The target is a bacterial SnoaL-like domain-containing protein, of which the sequence shown may be a single domain. Its binding site combines several strands, one face of a helix and neighbouring loops, and is engaged by a helical minibinder of 65 residues. All structures and binding effects described here are computed, not measured.

Target sequence: MTNEEVKGIIENYVQAYNSFDVEGMARLLHTDIVFRNYSNGELNTETKGIEAFRELAEKSAKIFSSRRQTILACLVMDDKAEVQIDYEGTLAIDLPNGLKAGDTLQLKGKSIFMIKEGKVSLIEDYS

Starting binder sequence: GLEELEKLSREERREAVKELVKKFREKGPSAEDTIIVQINEAIFDQSPKEKQVAFLKYLVRYLAQ

Computed backbone of the complex, before any changes:
């Protein structure tokens, strides 16, 4: 795929995320999708396959009353993209650290995407 | 006890959260609990001491069940 085609897939994925459109996210994924999340260097979440991804994505969407990823930079090399992301969200629930529903979160992070057969086959989020 | 967590330095709290999240993950938590911990861990470093301690206490209580 061209670099522009890879960027387009990633942009479509982020737009679906921002729209709370879990099925739109899932349609962009390879059947053997692996998702991993690293927070402060620690792997704390991994899913394998579309069904596990969809379940996690649906539950994650319910944590927020609003959410937005903004792509700050996207570097594509072969079938891999490294994406710098600003994340913001408003909580729909209370968190155990004392934050409350209605409070906002802001994070900067990095996502690694890999593409296989025109679909996203790996997502690794680092924050 | 849990009050000992309030005596930790910021560096010690950072090491404690890494250890506790690793143990939390080993327990096979629900998807909801996984996401809650993921968010709290992601904002841990930028959080003030009180929120860091509250999250550490949550993890300790969770692992003691």
């Amino acid at each position: 795929m061209t670099n522009e085609e890879v960027k387009g897939i990633i942009e479509n994925y982020v737009q679906a995320y921002n729209s709370f459109d879990v099925e739109g996210m899932a349609r962009l994924l390879h059947t053997d999708i692996v998702f991993r999340n690293y927070s402060n260097g620690e792997l704390n979440t991994e899913t394998k396959g579309i069904e596990a991804f969809r379940e996690l994505a649906e539950k994650s969407a319910k944590i927020f009353s609003s959410r937005r990823q903004t792509i700050l930079a996207c570097l594509v090399m072969d079938d891999k993209a490294e994406v710098q992301i600003d994340y913001e969200g408003t909580l729909a629930i209370d968190l155990p650290n004392g934050l409350k529903a209605g409070d906002t979160l802001q994070l900067k992070g990095k996502s690694i995407f890999m593409i296989k057969e025109g679909k996203v086959s790996l997502i690794e989020d680092y924050s | 006890g849990l009050e000992e967590l309030e005596k930790l330095s910021r560096e010690e709290r950072r090491e404690a959260v890494k250890e506790l999240v690793k143990k939390f993950r080993e327990k096979g938590p629900s998807a909801e609990d996984t996401i809650i911990v993921q968010i709290n861990e992601a904002i841990f470093d930028q959080s003030p001491k009180e929120k860091q301690v509250a999250f550490l206490k949550y993890l300790v209580r969770y692992l003691a069940q």

The first design carries p.Gln38Tyr in binder helix 3, where the glutamine hydrogen-bonds to target Asn37 and rests against Asn44. The substitution makes predicted binding far weaker. No reliable bound arrangement emerges, possibly because the ring cannot fit against the target's strands.

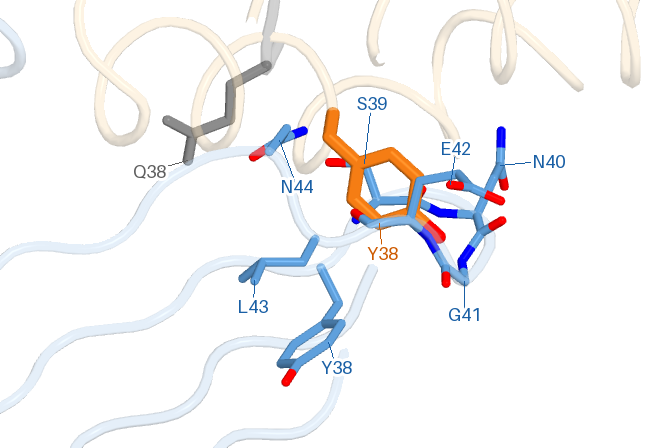
Binder p.Gln38Tyr, overlaid on the earlier design's pose near target Tyr38 to Asn44, with the old side chain gray, the new one orange and target residues blue. In every panel, a dashed line is a polar contact in that particular model; the text goes by what most predictions agree on, which may be fewer bonds.

In p.Asn40Phe/p.Glu41Thr, the original asparagine hydrogen-bonds to the backbone and side chain of target Asn97, and the glutamate to target Asn40 and Asn44. This form is predicted to grip less tightly than the start. The phenylalanine lies along the target's Leu95 to Leu99 loop, and the threonine touches target Ser39. The lost hydrogen bonds probably matter, although the substitutions are not separated here.

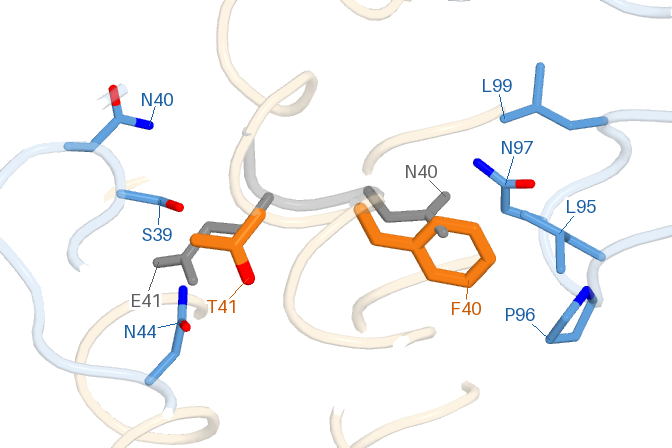
Binder p.Asn40Phe/p.Glu41Thr with target Ser39, Asn44 and Leu95 to Asn97.

The substitution p.Glu41Leu changes only that glutamate, which also touches target Ser39. If it goes ahead, the starting design is expected to be roughly matched as a binder, and so remains the reference. Leucine meets target Ser39 and Asn40, and a new hydrogen bond from binder Asp45 to target Asn40 may offset those lost.

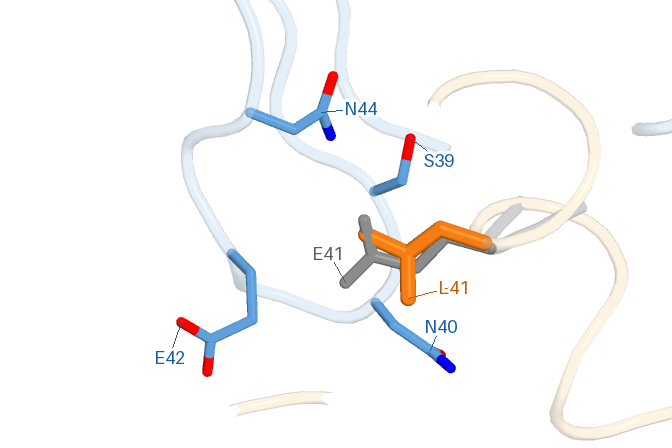
Binder p.Glu41Leu with target Ser39, Asn40, Glu42 and Asn44.

The pair p.Lys18Ser/p.Asn40Phe replaces a helix 2 lysine lying against target Glu42 and the asparagine bonded to target Asn97. This binder is a weaker predicted hit than the start. Serine hardly reaches Glu42, and phenylalanine again touches the loop without hydrogen-bonding to it. Either loss could contribute.

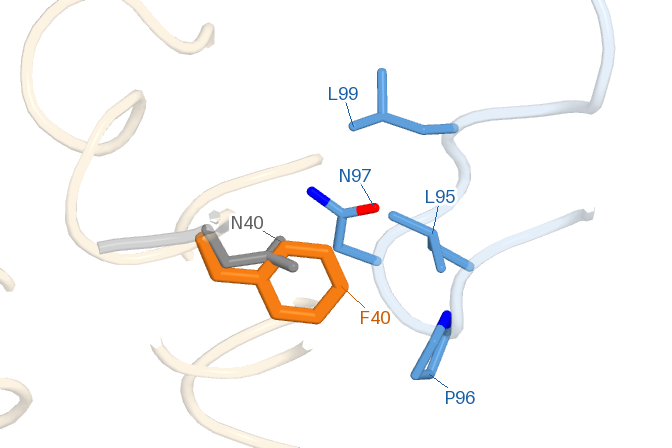
Binder p.Asn40Phe with target Leu95, Pro96, Asn97 and Leu99.

In helix 3, p.Ile36Phe replaces an isoleucine that sits against target Ile93 and Pro96. It makes modelled binding far weaker. The ring lies against target Leu95, Pro96 and Asn97, and binder Asn40 loses its bond to the Asn97 backbone, suggesting that the added bulk disturbs the fit of this loop.

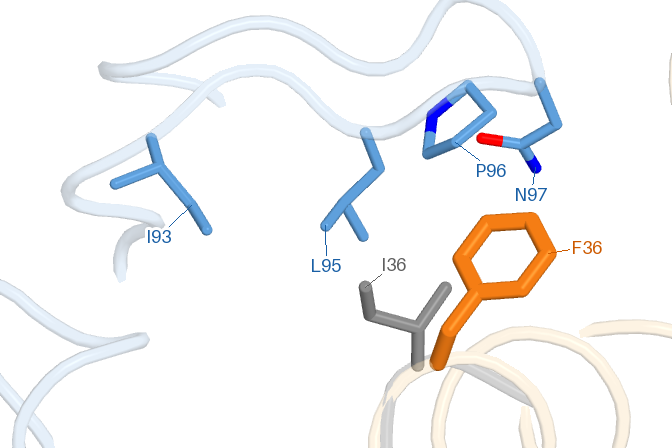
Binder p.Ile36Phe with target Ile93, Leu95, Pro96 and Asn97.

Further along that helix, p.Ile43Val shortens a side chain touching target Leu105 and Leu107. The valine form is predicted to grip about as tightly and is not carried forward. It keeps only the Leu107 contact, so reaching Leu105 appears dispensable.

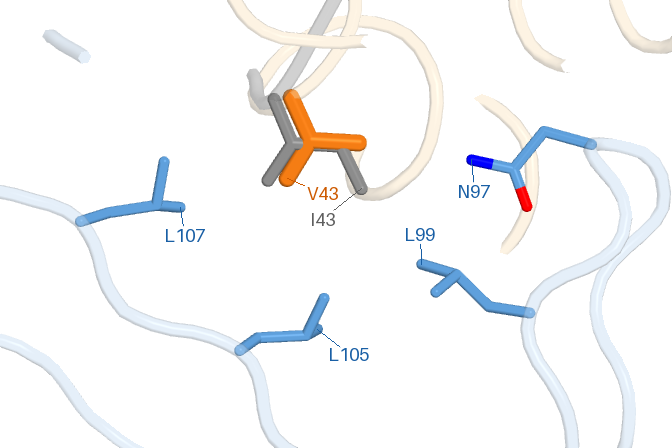
Binder p.Ile43Val with target Leu105 and Leu107.

In helix 4, p.Lys51Leu/p.Tyr58Asn replaces a lysine beside target Asn97 and Leu99 and a tyrosine on target Pro96. If both go ahead, the starting design is expected to remain the better binder. Leucine keeps the lysine's partners and adds target Gly98, but the new asparagine only grazes the loop, and binder Asn40 loses its bond to the target backbone. Reduced cover of Pro96 is one plausible cause.

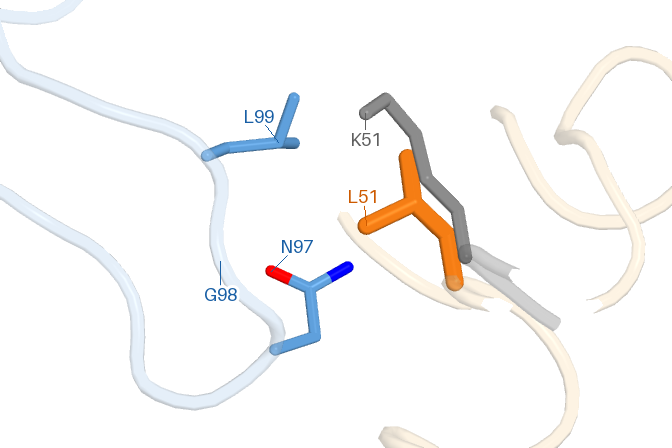
Binder p.Lys51Leu with target Asn97, Gly98 and Leu99.

The substitution p.Glu41Val removes the glutamate that touches target Ser39 and bonds to target Asn40 and Asn44. This binder is a stronger predicted hit and becomes the best design so far. Valine only brushes those residues, while binder Ala31 and Thr34 gain contact with target Leu56 and binder Asp45 bonds to target Asn40. A compact side chain may let the helix settle better, but leucine produced most of the same gains, so the contacts do not fully explain the result.

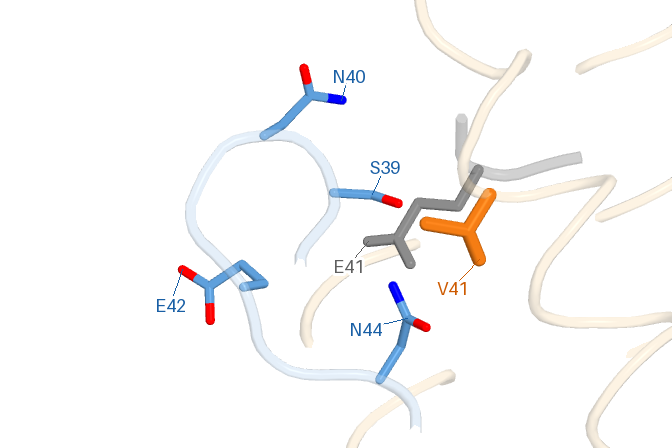
Binder p.Glu41Val with target Ser39, Asn40, Glu42 and Asn44.

On that background, p.Ile39Val/p.Lys51Arg alters a helix 3 isoleucine against target Ile63 and Phe64 and the lysine against target Asn97 and Leu99. The pair makes predicted binding stronger, and both substitutions are kept. Valine touches its hydrophobic patch only lightly, while arginine retains the lysine's partners. Relief of crowding is possible, but neither change can be credited alone.

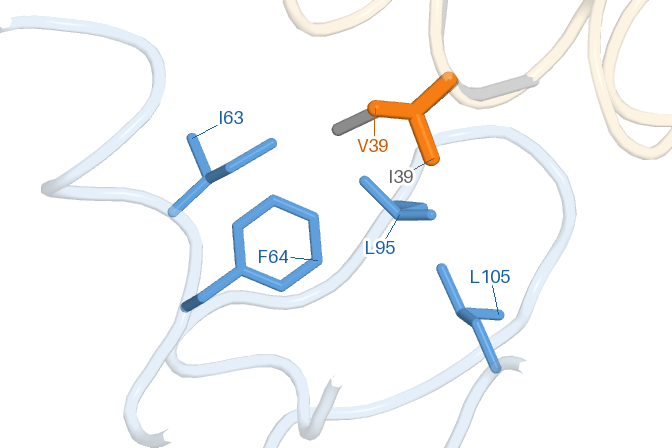
Binder p.Ile39Val with target Ile63, Phe64, Leu95 and Leu105.

The next design, p.Tyr58Met, exchanges the ring resting on target Pro96 for a flexible chain. This form is predicted to grip less tightly than the best design so far. Methionine still reaches the proline, but binder Asn40 loses its bond to the target Asn97 backbone. Aromatic rings pair well with proline, and this one may steady the neighbouring contacts.

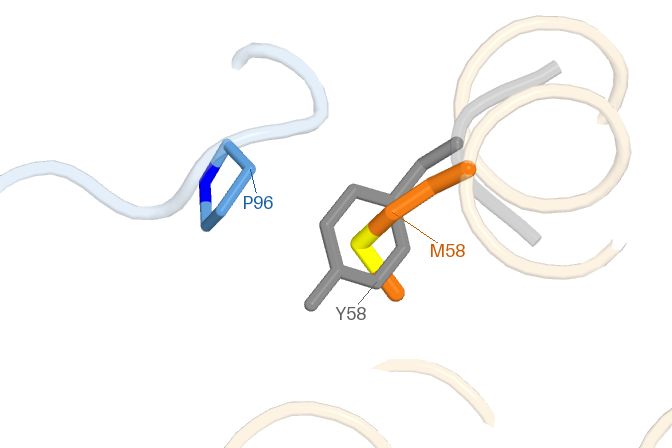
Binder p.Tyr58Met with target Pro96.

In helix 2, p.Arg25Ala shortens an arginine lying across target Leu43 and Asn44. If it goes ahead, the best design so far is expected to be much the better binder. Alanine retains only Asn44, and binder Gln38 leaves target Asn37, suggesting that the long side chain helps seat the binder on these strands.

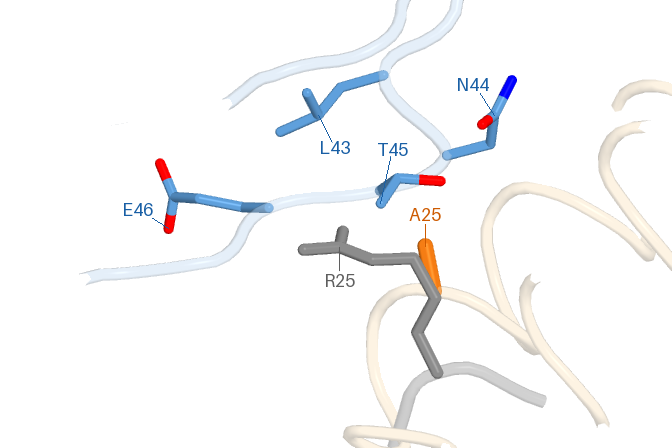
Binder p.Arg25Ala with target Leu43 to Glu46.

The pair p.Arg25Glu/p.Phe55Ile changes the same arginine and a helix 4 phenylalanine touching target Asn97. This binder is a far weaker predicted hit. Isoleucine still meets Asn97, whereas glutamate, like alanine, misses target Leu43. Losing the arginine could account for the result, though the helix 4 change may contribute.

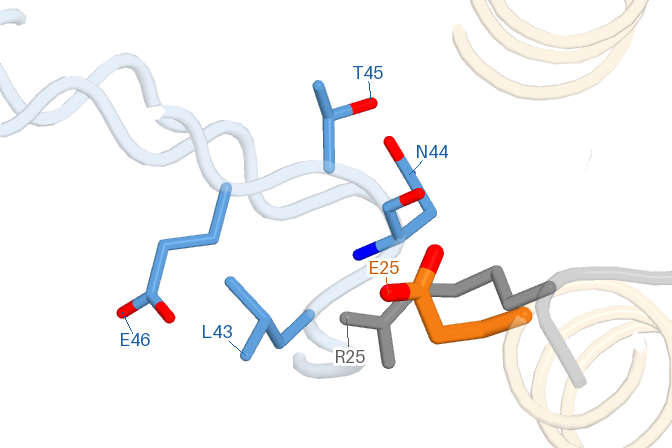
Binder p.Arg25Glu with target Leu43 to Glu46.

The substitution p.Arg14Tyr affects a helix 2 residue with no persistent target contact. It makes computed binding weaker. Tyrosine gains a contact with target Asn40, so the contacts offer no clear explanation.

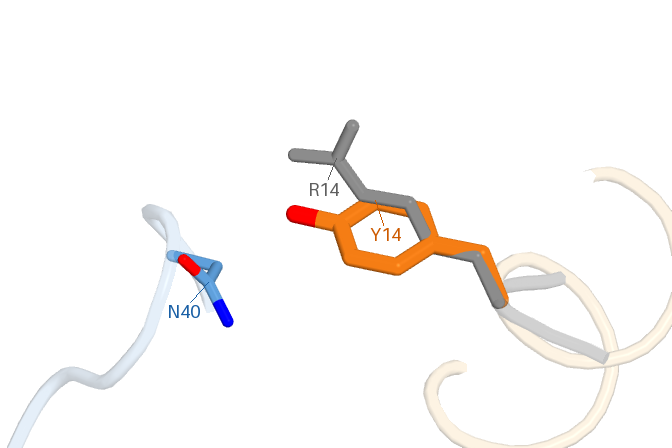
Binder p.Arg14Tyr with target Asn40.

In helix 3, p.Ala42Val enlarges a residue that only skims target Ser39, Leu107 and Ser127. The valine form is predicted to grip about as tightly and is not retained. It engages Leu107 as binder Ile43 lets go of that residue, which may amount to an even exchange.

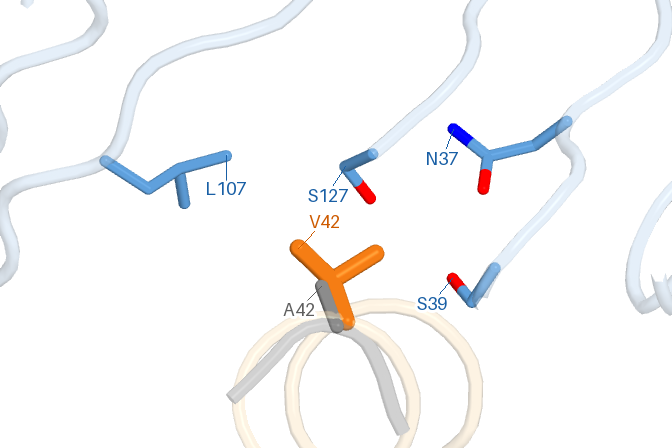
Binder p.Ala42Val with target Asn37, Ser39, Leu107 and Ser127.

Earlier in the same helix, p.Ala31Val enlarges an alanine facing Glu55, Leu56 and Lys59 on the target's helix. With this change, the best design so far is expected to stay the better binder. Valine keeps those partners, but binder Thr34 loses target Leu56 and binder Gln38 loses a hydrogen bond to target Thr45. The branched side chain may nudge the helices apart.

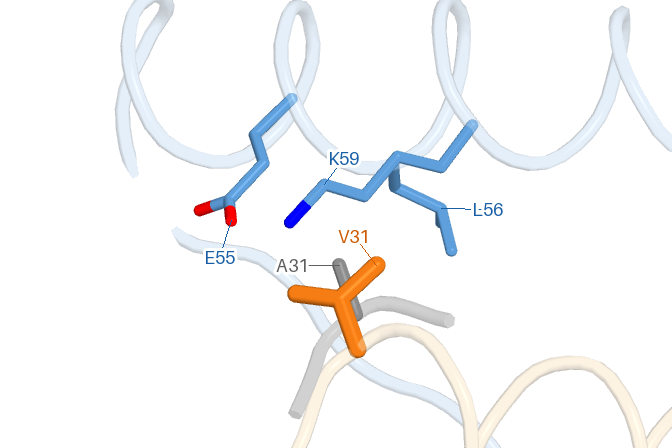
Binder p.Ala31Val with target Glu55, Leu56 and Lys59.

Made alone, p.Asn40Phe replaces the asparagine that touches target Pro96 and hydrogen-bonds to Asn97. This binder is a far weaker predicted hit than the best design so far. The ring contacts target Leu95 to Asn97 but cannot form those bonds, and binder Phe55 loses Asn97. As the paired designs also suggest, nonpolar contact seems a poor replacement for the amide.

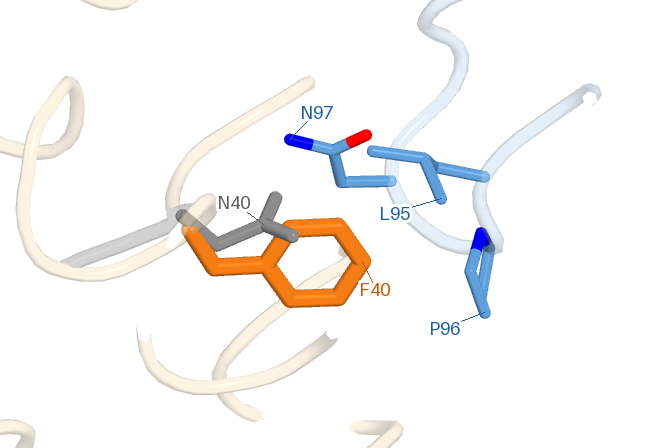
Binder p.Asn40Phe with target Leu95, Pro96 and Asn97.

The substitution p.Ile35Ala shortens a helix 3 side chain set against target Leu56, Lys59, Ser60 and Ile63. It makes predicted binding stronger and is kept. Alanine retains Lys59 and Ser60, while binder Val39 gains target Phe64 and binder Gln46 regains a hydrogen bond to the target Gln106 backbone. Although some other contacts are lost, the small, helix-favoring residue may allow a closer fit.

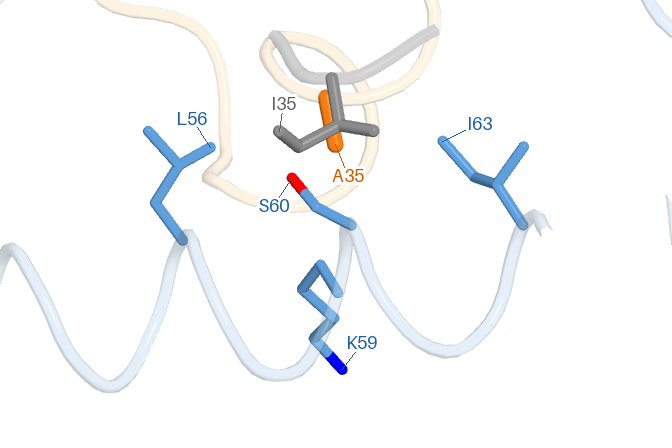
Binder p.Ile35Ala with target Leu56, Lys59, Ser60 and Ile63.

The best design overall carries p.Ile35Ala/p.Ile39Val/p.Glu41Val/p.Lys51Arg. It is predicted to bind far better than the start, and its interface is modelled with confidence.

Final binder sequence: GLEELEKLSREERREAVKELVKKFREKGPSAEDTAIVQVNVAIFDQSPKERQVAFLKYLVRYLAQ

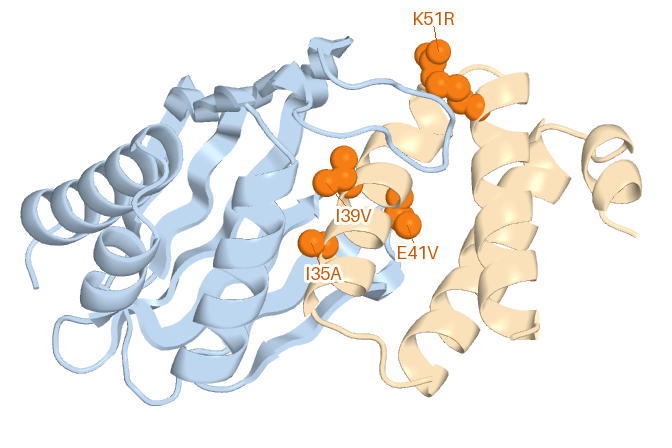
The whole final complex, with the target pale blue, the binder pale orange and side chains that differ from the start as orange spheres.

Against this target, the predictions favor an interface carried by binder helix 3 and supported by helices 2 and 4. The target's Pro96 and Asn97 loop is best served by a hydrogen-bonding asparagine at binder position 40, flanked by isoleucine at 36 and an aromatic tyrosine at 58. The target's strands favor glutamine at binder position 38 and a long arginine at 25. Compact side chains are preferred elsewhere in the binder: alanine at 31 and 35, facing the target's helix, and valine at 41. Binder Val39 and Arg51 are supported only as a pair, and positions 42 and 43 each tolerate valine. The predictions disfavor the aromatic replacements tried at binder positions 14, 36, 38 and 40, added bulk at 31, and removal of binder Arg25 or Tyr58.